The starting design was a helical minibinder of 94 residues, modelled against the strands and loops of a DUF4258 domain-containing protein from Cyanobacteriota. Every structure and outcome here is a computed prediction, and none was measured in an assay.

Target sequence: MTLDKHQIDGIGKITSKTLPTHKFEEIMQMAGYRRISSQPAEGDRIKVDWYHYKWPKVEAIYTPDQKVAITAYHPEKKGLAGY

Starting binder: MKASPLKRFIRDLIRVFREIARRNPRLRRELGKARRYARRKLRKADNMSHEEFDDFMLMEWEIKQYLKRELPPEDQRFVRELERLHERFLRELA

Helices 3 and 4 supplied most of the interface. Along helix 3, binder F53, D54 and M57 gathered around target Y51, binder W61 met the target's K54–P56 loop, and binder D55, M59 and E62 reached the target's C-terminal tail. Helix 4 lay across target R34, I36 and Y53.

## Trial 1: L90F

Binder L90, in helix 4, rested against target I36, Y51 and H52. With phenylalanine there, predicted affinity decreased. The ring traded target H52 for R34, while binder R91 and L93 lost their contacts, suggesting that the extra bulk unsettled this end of the helix.

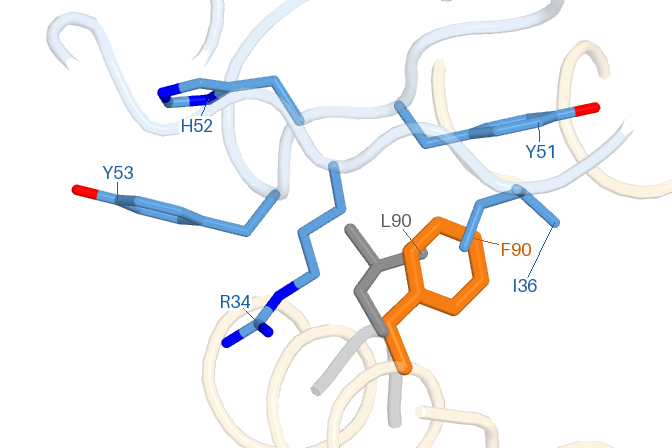
L90F, with the old side chain gray, the new one orange, and target R34, I36, Y51, H52 and Y53 blue. The close-ups each come from a single predicted structure, whose polar contacts are dashed; a bond that most other predictions lack is treated as absent in the text.

## Trial 2: D54M

Binder D54, in helix 3, hydrogen-bonded to target Y51 and formed a salt bridge with K57, although the target's acidic D49 and E59 lay close by. The methionine variant ranked far worse. It could not be placed reliably, so blaming the loss of those polar bonds is only an inference.

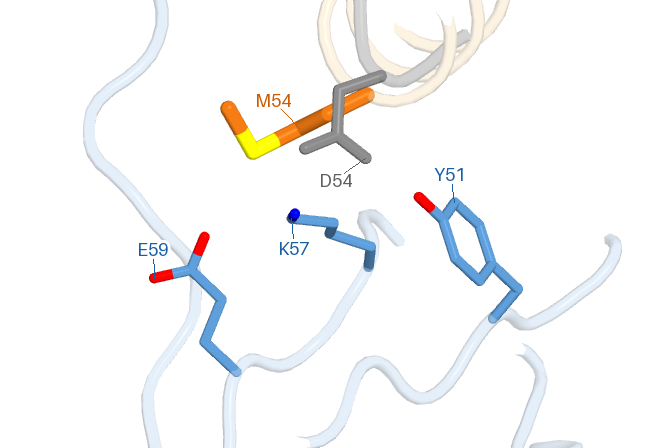
D54M beside target Y51, K57 and E59.

## Trial 3: L58N

In helix 3, binder L58 only grazed target K78. Asparagine made a far better predicted binder, and the mutation was carried forward. It hydrogen-bonded to target Y83, and binder I63 and Y66 gained contact with target L80. A small polar group probably helped settle the tail along the helix.

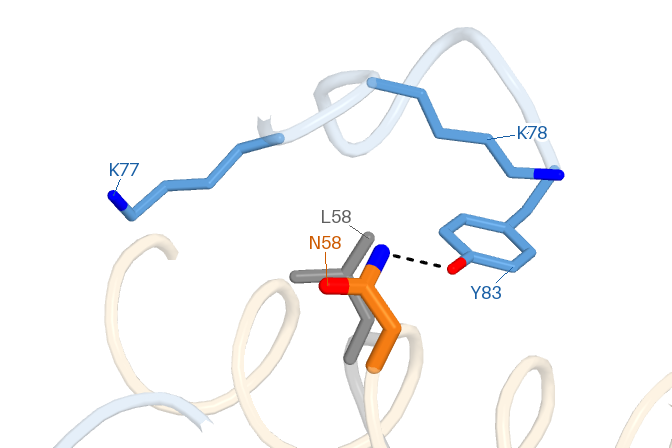
L58N with target K77, K78 and Y83.

## Trial 4: E62K

Binder E62 now lay against target G79 and L80, hydrogen-bonding to the G79 backbone. The charge reversal scored below the best design so far. Lysine still touched L80, but the bond disappeared, as did the contacts of binder I63 and Y66. A positive charge may also suit this lysine-bearing tail poorly.

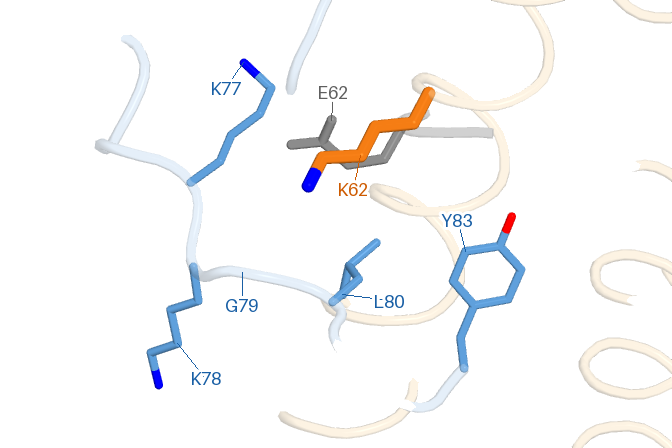
E62K alongside target K77 to L80 and Y83.

## Trial 5: F53Y

Binder F53, in helix 3, sat against target I36 and Y51. Adding a hydroxyl sharply decreased predicted affinity. Both contacts survived, and only that of binder R91 with target R34 was lost, which explains little. The hydroxyl may have been costly to bury without a partner.

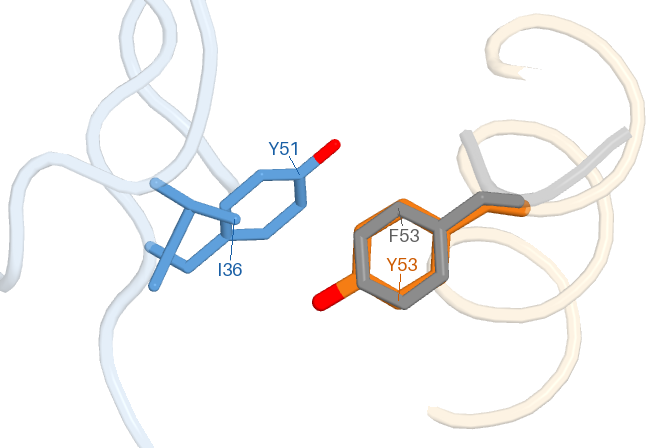
F53Y against target I36 and Y51.

## Trial 6: F53W

Tryptophan replaced the same phenylalanine over target I36 and Y51. This variant ranked far worse than the best design so far, again with both contacts intact. Together with tyrosine, it suggests a snug site with little tolerance for a larger ring bearing a polar group.

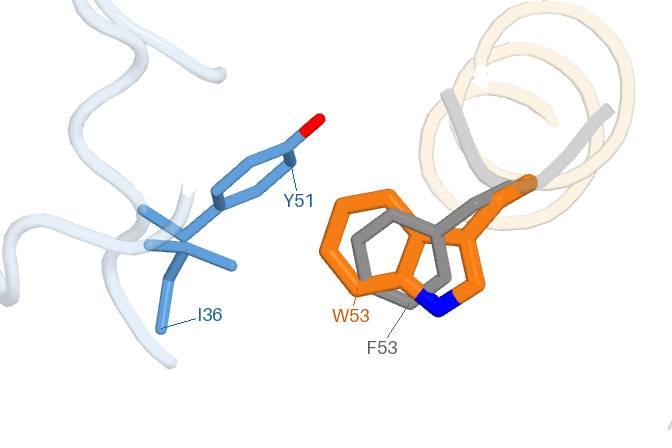
F53W against target I36 and Y51.

## Trial 7: E62D

This mutation shortened binder E62, which reached target G79 and L80, while keeping its charge. It was expected to reduce affinity greatly. Aspartate formed a salt bridge with target K77 but let go of G79 and L80, and binder I63 and Y66 also lost L80. Negative charge apparently was not enough without glutamate's reach.

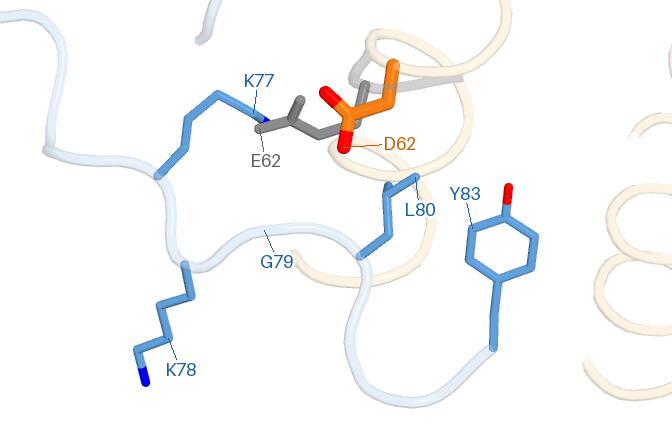
E62D near target K77 to L80 and Y83.

## Trial 8: D54Y

Tyrosine took the place of binder D54, the partner of target Y51 and K57. The result scored far below the best design so far. The new residue touched target K57 and P75 and hydrogen-bonded to the E76 backbone. That seemingly could not repay the loss of aspartate's bonds and of some tail contacts.

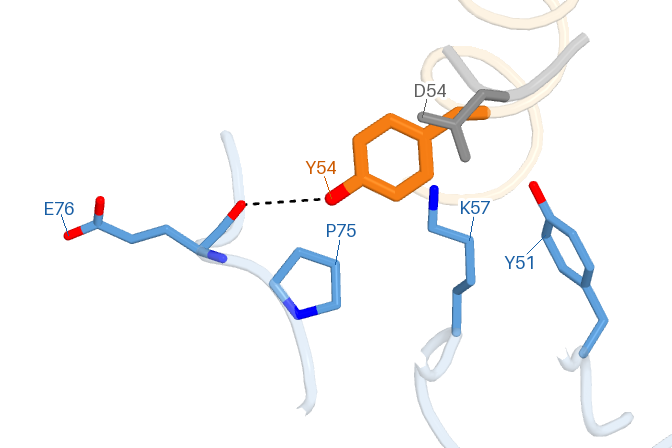
D54Y among target Y51, K57, P75 and E76.

## Trial 9: I63W

Binder I63, in helix 3, leaned on target L80. Enlarging it to tryptophan gave a poorer predicted binder. The ring met the same leucine and found no other partner, while binder R91 slipped off target R34. The contacts give no clear cause, though the bulk may have fitted awkwardly.

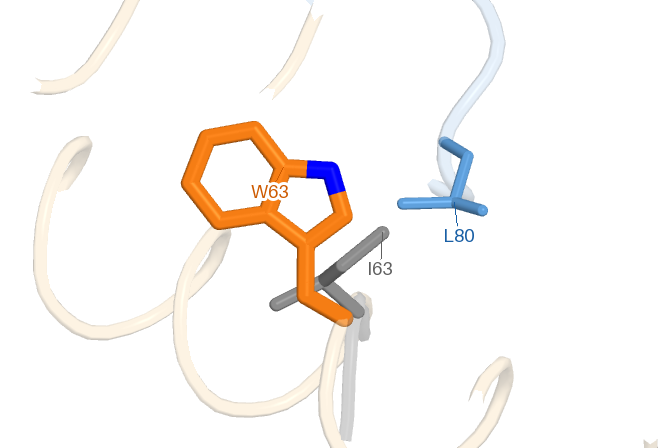
I63W next to target L80.

## Trial 10: I63M

Methionine put a flexible, unbranched chain where binder I63 met target L80. Predicted affinity was essentially unchanged, and isoleucine stayed. The L80 contact persisted, so a medium-sized hydrophobic residue seems sufficient here.

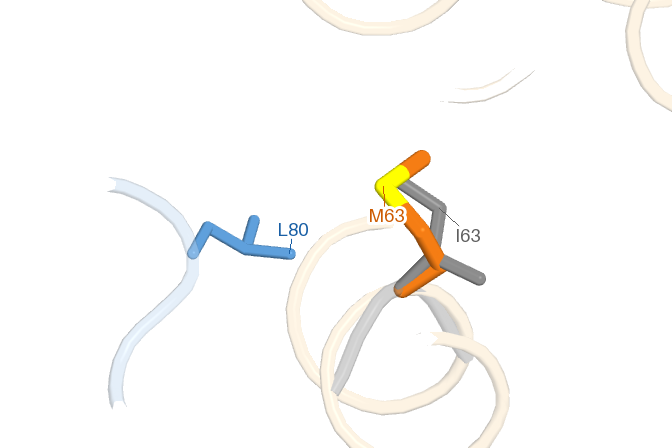
I63M next to target L80.

## Trial 11: H50S

Binder H50, early in helix 3, hydrogen-bonded to Q39 and D49 on the target's strands. The serine variant ranked worse. Serine made no stable contact with the target, probably because it was too short to span the gap.

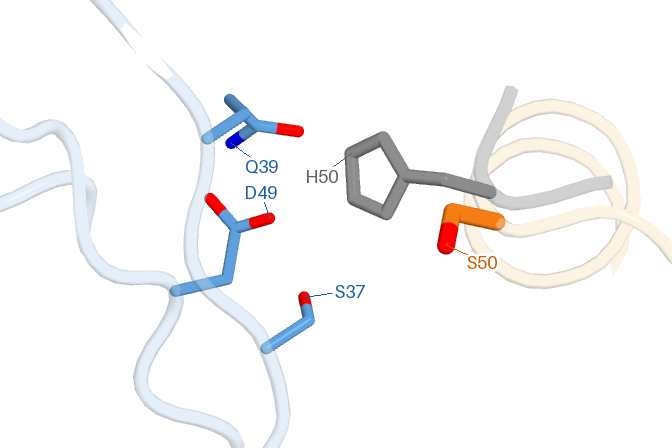
H50S opposite target S37, Q39 and D49.

## Trial 12: L93F

At the end of helix 4, binder L93 touched target I36. Predicted affinity decreased with phenylalanine. The ring kept I36, binder H50 gained a hydrogen bond to target S37, and target R34 exchanged binder R91 for A94. These mixed shifts do not explain the decline.

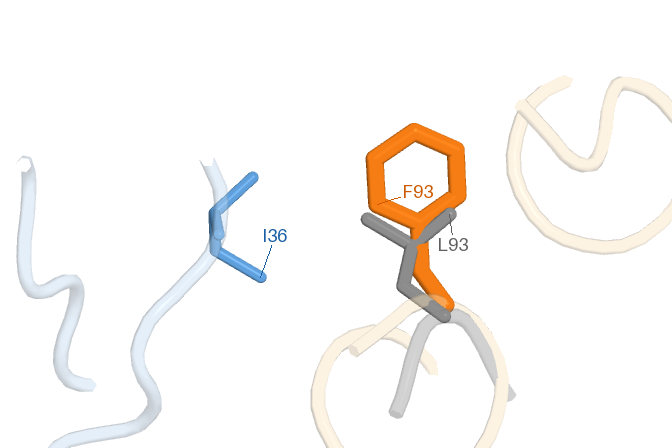
L93F beside target I36.

## Trial 13: H86A

Binder H86 was one of the helix 4 residues around target Y53. Trimmed to alanine, the design ranked better and became the best design so far. Alanine still touched Y53, and new contacts joined binder W61 to target W55, binder E83 to target K54, and binder A94 to target R34. Removing bulk may have let both helices sit closer.

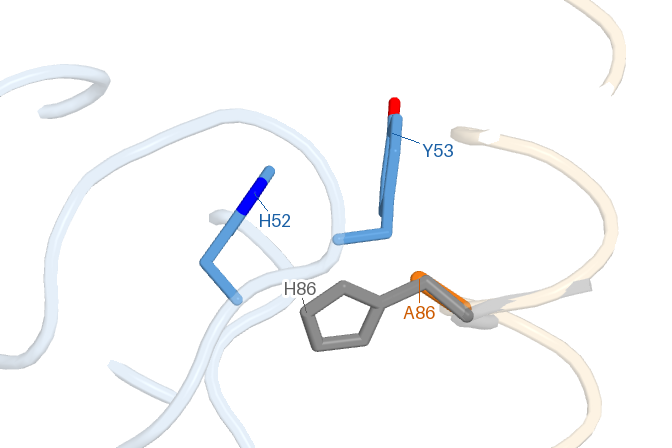
H86A with target H52 and Y53.

## Trial 14: D54F

With H86A in place, binder D54 still bonded to target Y51 and K57. Phenylalanine there was expected to reduce affinity. It lay against target K57 and P75 but could supply neither the hydrogen bond nor the salt bridge, the likely cost. Binder E62 and Y66 also lost interactions with the tail.

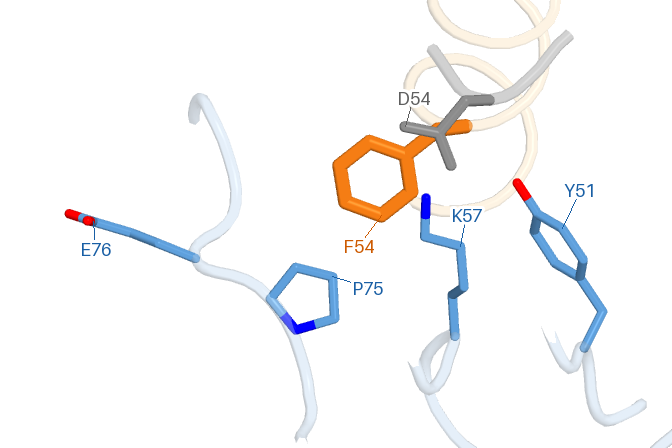
D54F among target Y51, K57, P75 and E76.

## Trial 15: A94Y

The binder's terminal residue, A94, touched target R34. The tyrosine variant scored below the best design so far. The ring reached nothing new, and binder L90 lost target I36, so a large residue here may have disturbed the neighbouring hydrophobic patch.

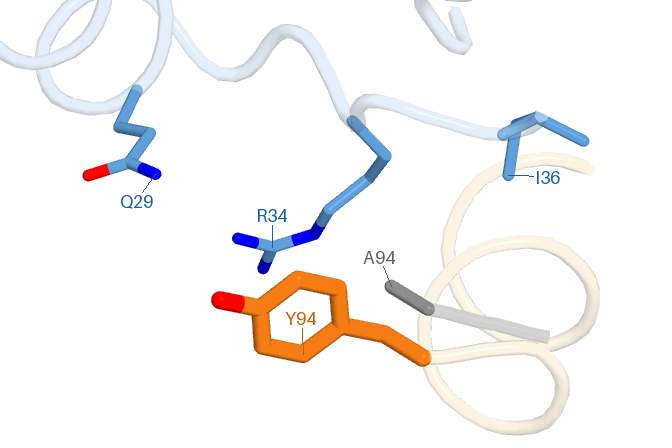
A94Y near target Q29, R34 and I36.

## Trial 16: E87D

Binder E87, in helix 4, flanked target Y53. The shorter aspartate ranked about the same and was not kept. It preserved the contact and altered no others, suggesting that side-chain length mattered little for this acid.

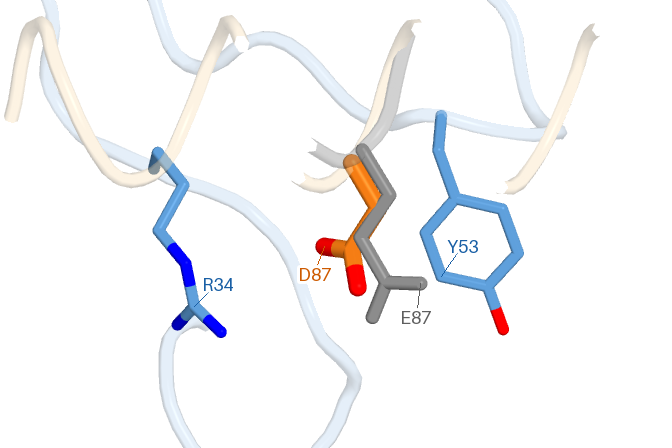
E87D with target R34 and Y53.

## Trial 17: W61F

Binder W61, in helix 3, hydrogen-bonded to the backbone of target K54 and touched W55, P56 and K77. Predicted affinity increased with phenylalanine, and the mutation was retained. The smaller ring gave up that bond but nestled against target K54, W55 and P56. Binder D55 gained a hydrogen bond to target Y83, and binder N58 one to the target K78 backbone, although binder E62 lost its bond to target G79. The tail may have gained room to settle.

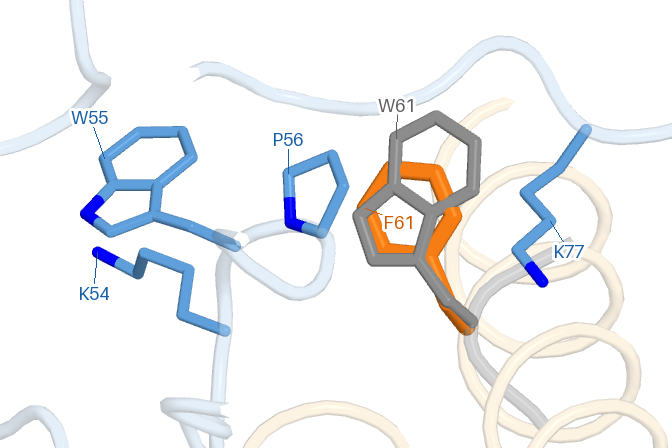
W61F against target K54, W55, P56 and K77.

## Trial 18: D54L

Binder D54 now bridged target K57 and K77 while bonding to Y51. Leucine, similarly branched but nonpolar, made a much poorer predicted binder. It lay against target I36, S37 and Y51, while binder H50 lost target Q39 and binder F53 lost target Y51. Without the charged anchor, this stretch of helix probably shifted.

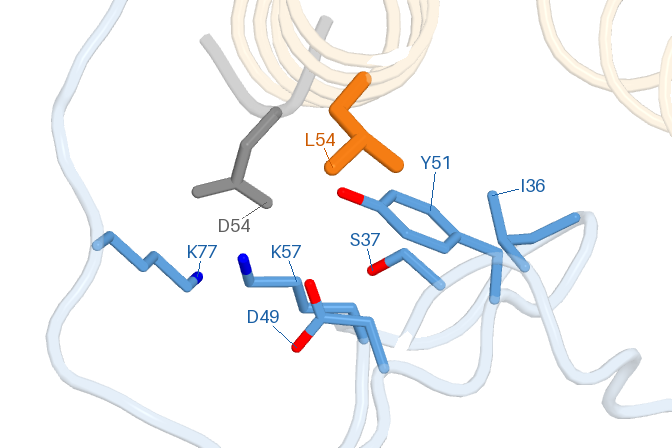
D54L amid target I36, S37, D49, Y51, K57 and K77.

## Trial 19: E83V

Binder E83, in helix 4, bordered target Y53. With valine, the design ranked worse. The Y53 contact remained, but binder L90 gained target Y53 and lost I36. The cause is unclear, though valine is generally less suited to helices than glutamate.

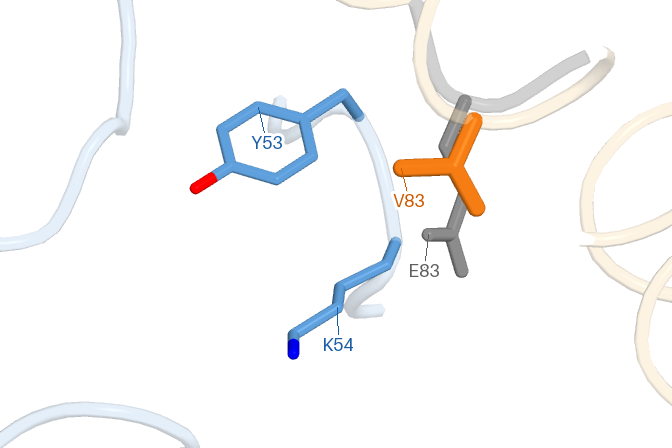
E83V beside target Y53 and K54.

## The resulting design

The overall best carried L58N/W61F/H86A. It ranked far better than the start, and its interface was predicted with confidence.

Final binder: MKASPLKRFIRDLIRVFREIARRNPRLRRELGKARRYARRKLRKADNMSHEEFDDFMNMEFEIKQYLKRELPPEDQRFVRELERLAERFLRELA

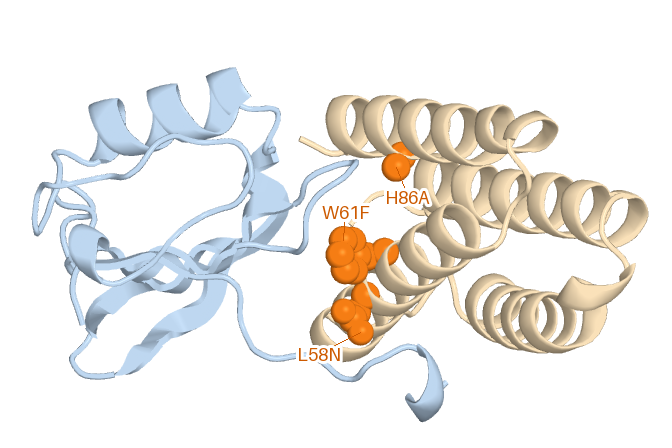
The whole final complex, with the target pale blue, the binder pale orange and the L58N/W61F/H86A side chains as orange spheres.

## What this target wants

The predictions favor a helix 3 anchored around target Y51. Binder position 53 did best as phenylalanine, and position 54 as aspartate, which can bond to Y51 and pair with target K57 and K77. Every hydrophobic or aromatic replacement tried at 54 lowered predicted affinity. At binder position 50, histidine's reach to target Q39 was preferred over serine.

For the target's tail, the models favor asparagine at binder position 58 for hydrogen bonding, glutamate rather than aspartate or lysine at 62, and a medium hydrophobic residue at 63 against target L80. Phenylalanine at binder position 61 suited the target's K54–P56 loop better than tryptophan.

On helix 4, the predictions favor alanine at 86 and acidic residues at 83 and 87 around target Y53, leucines at 90 and 93 over target I36, and a small residue just beyond at 94. They argue against extra aromatic bulk, since larger side chains at binder positions 53, 63, 90, 93 and 94 all ranked worse despite still touching the target.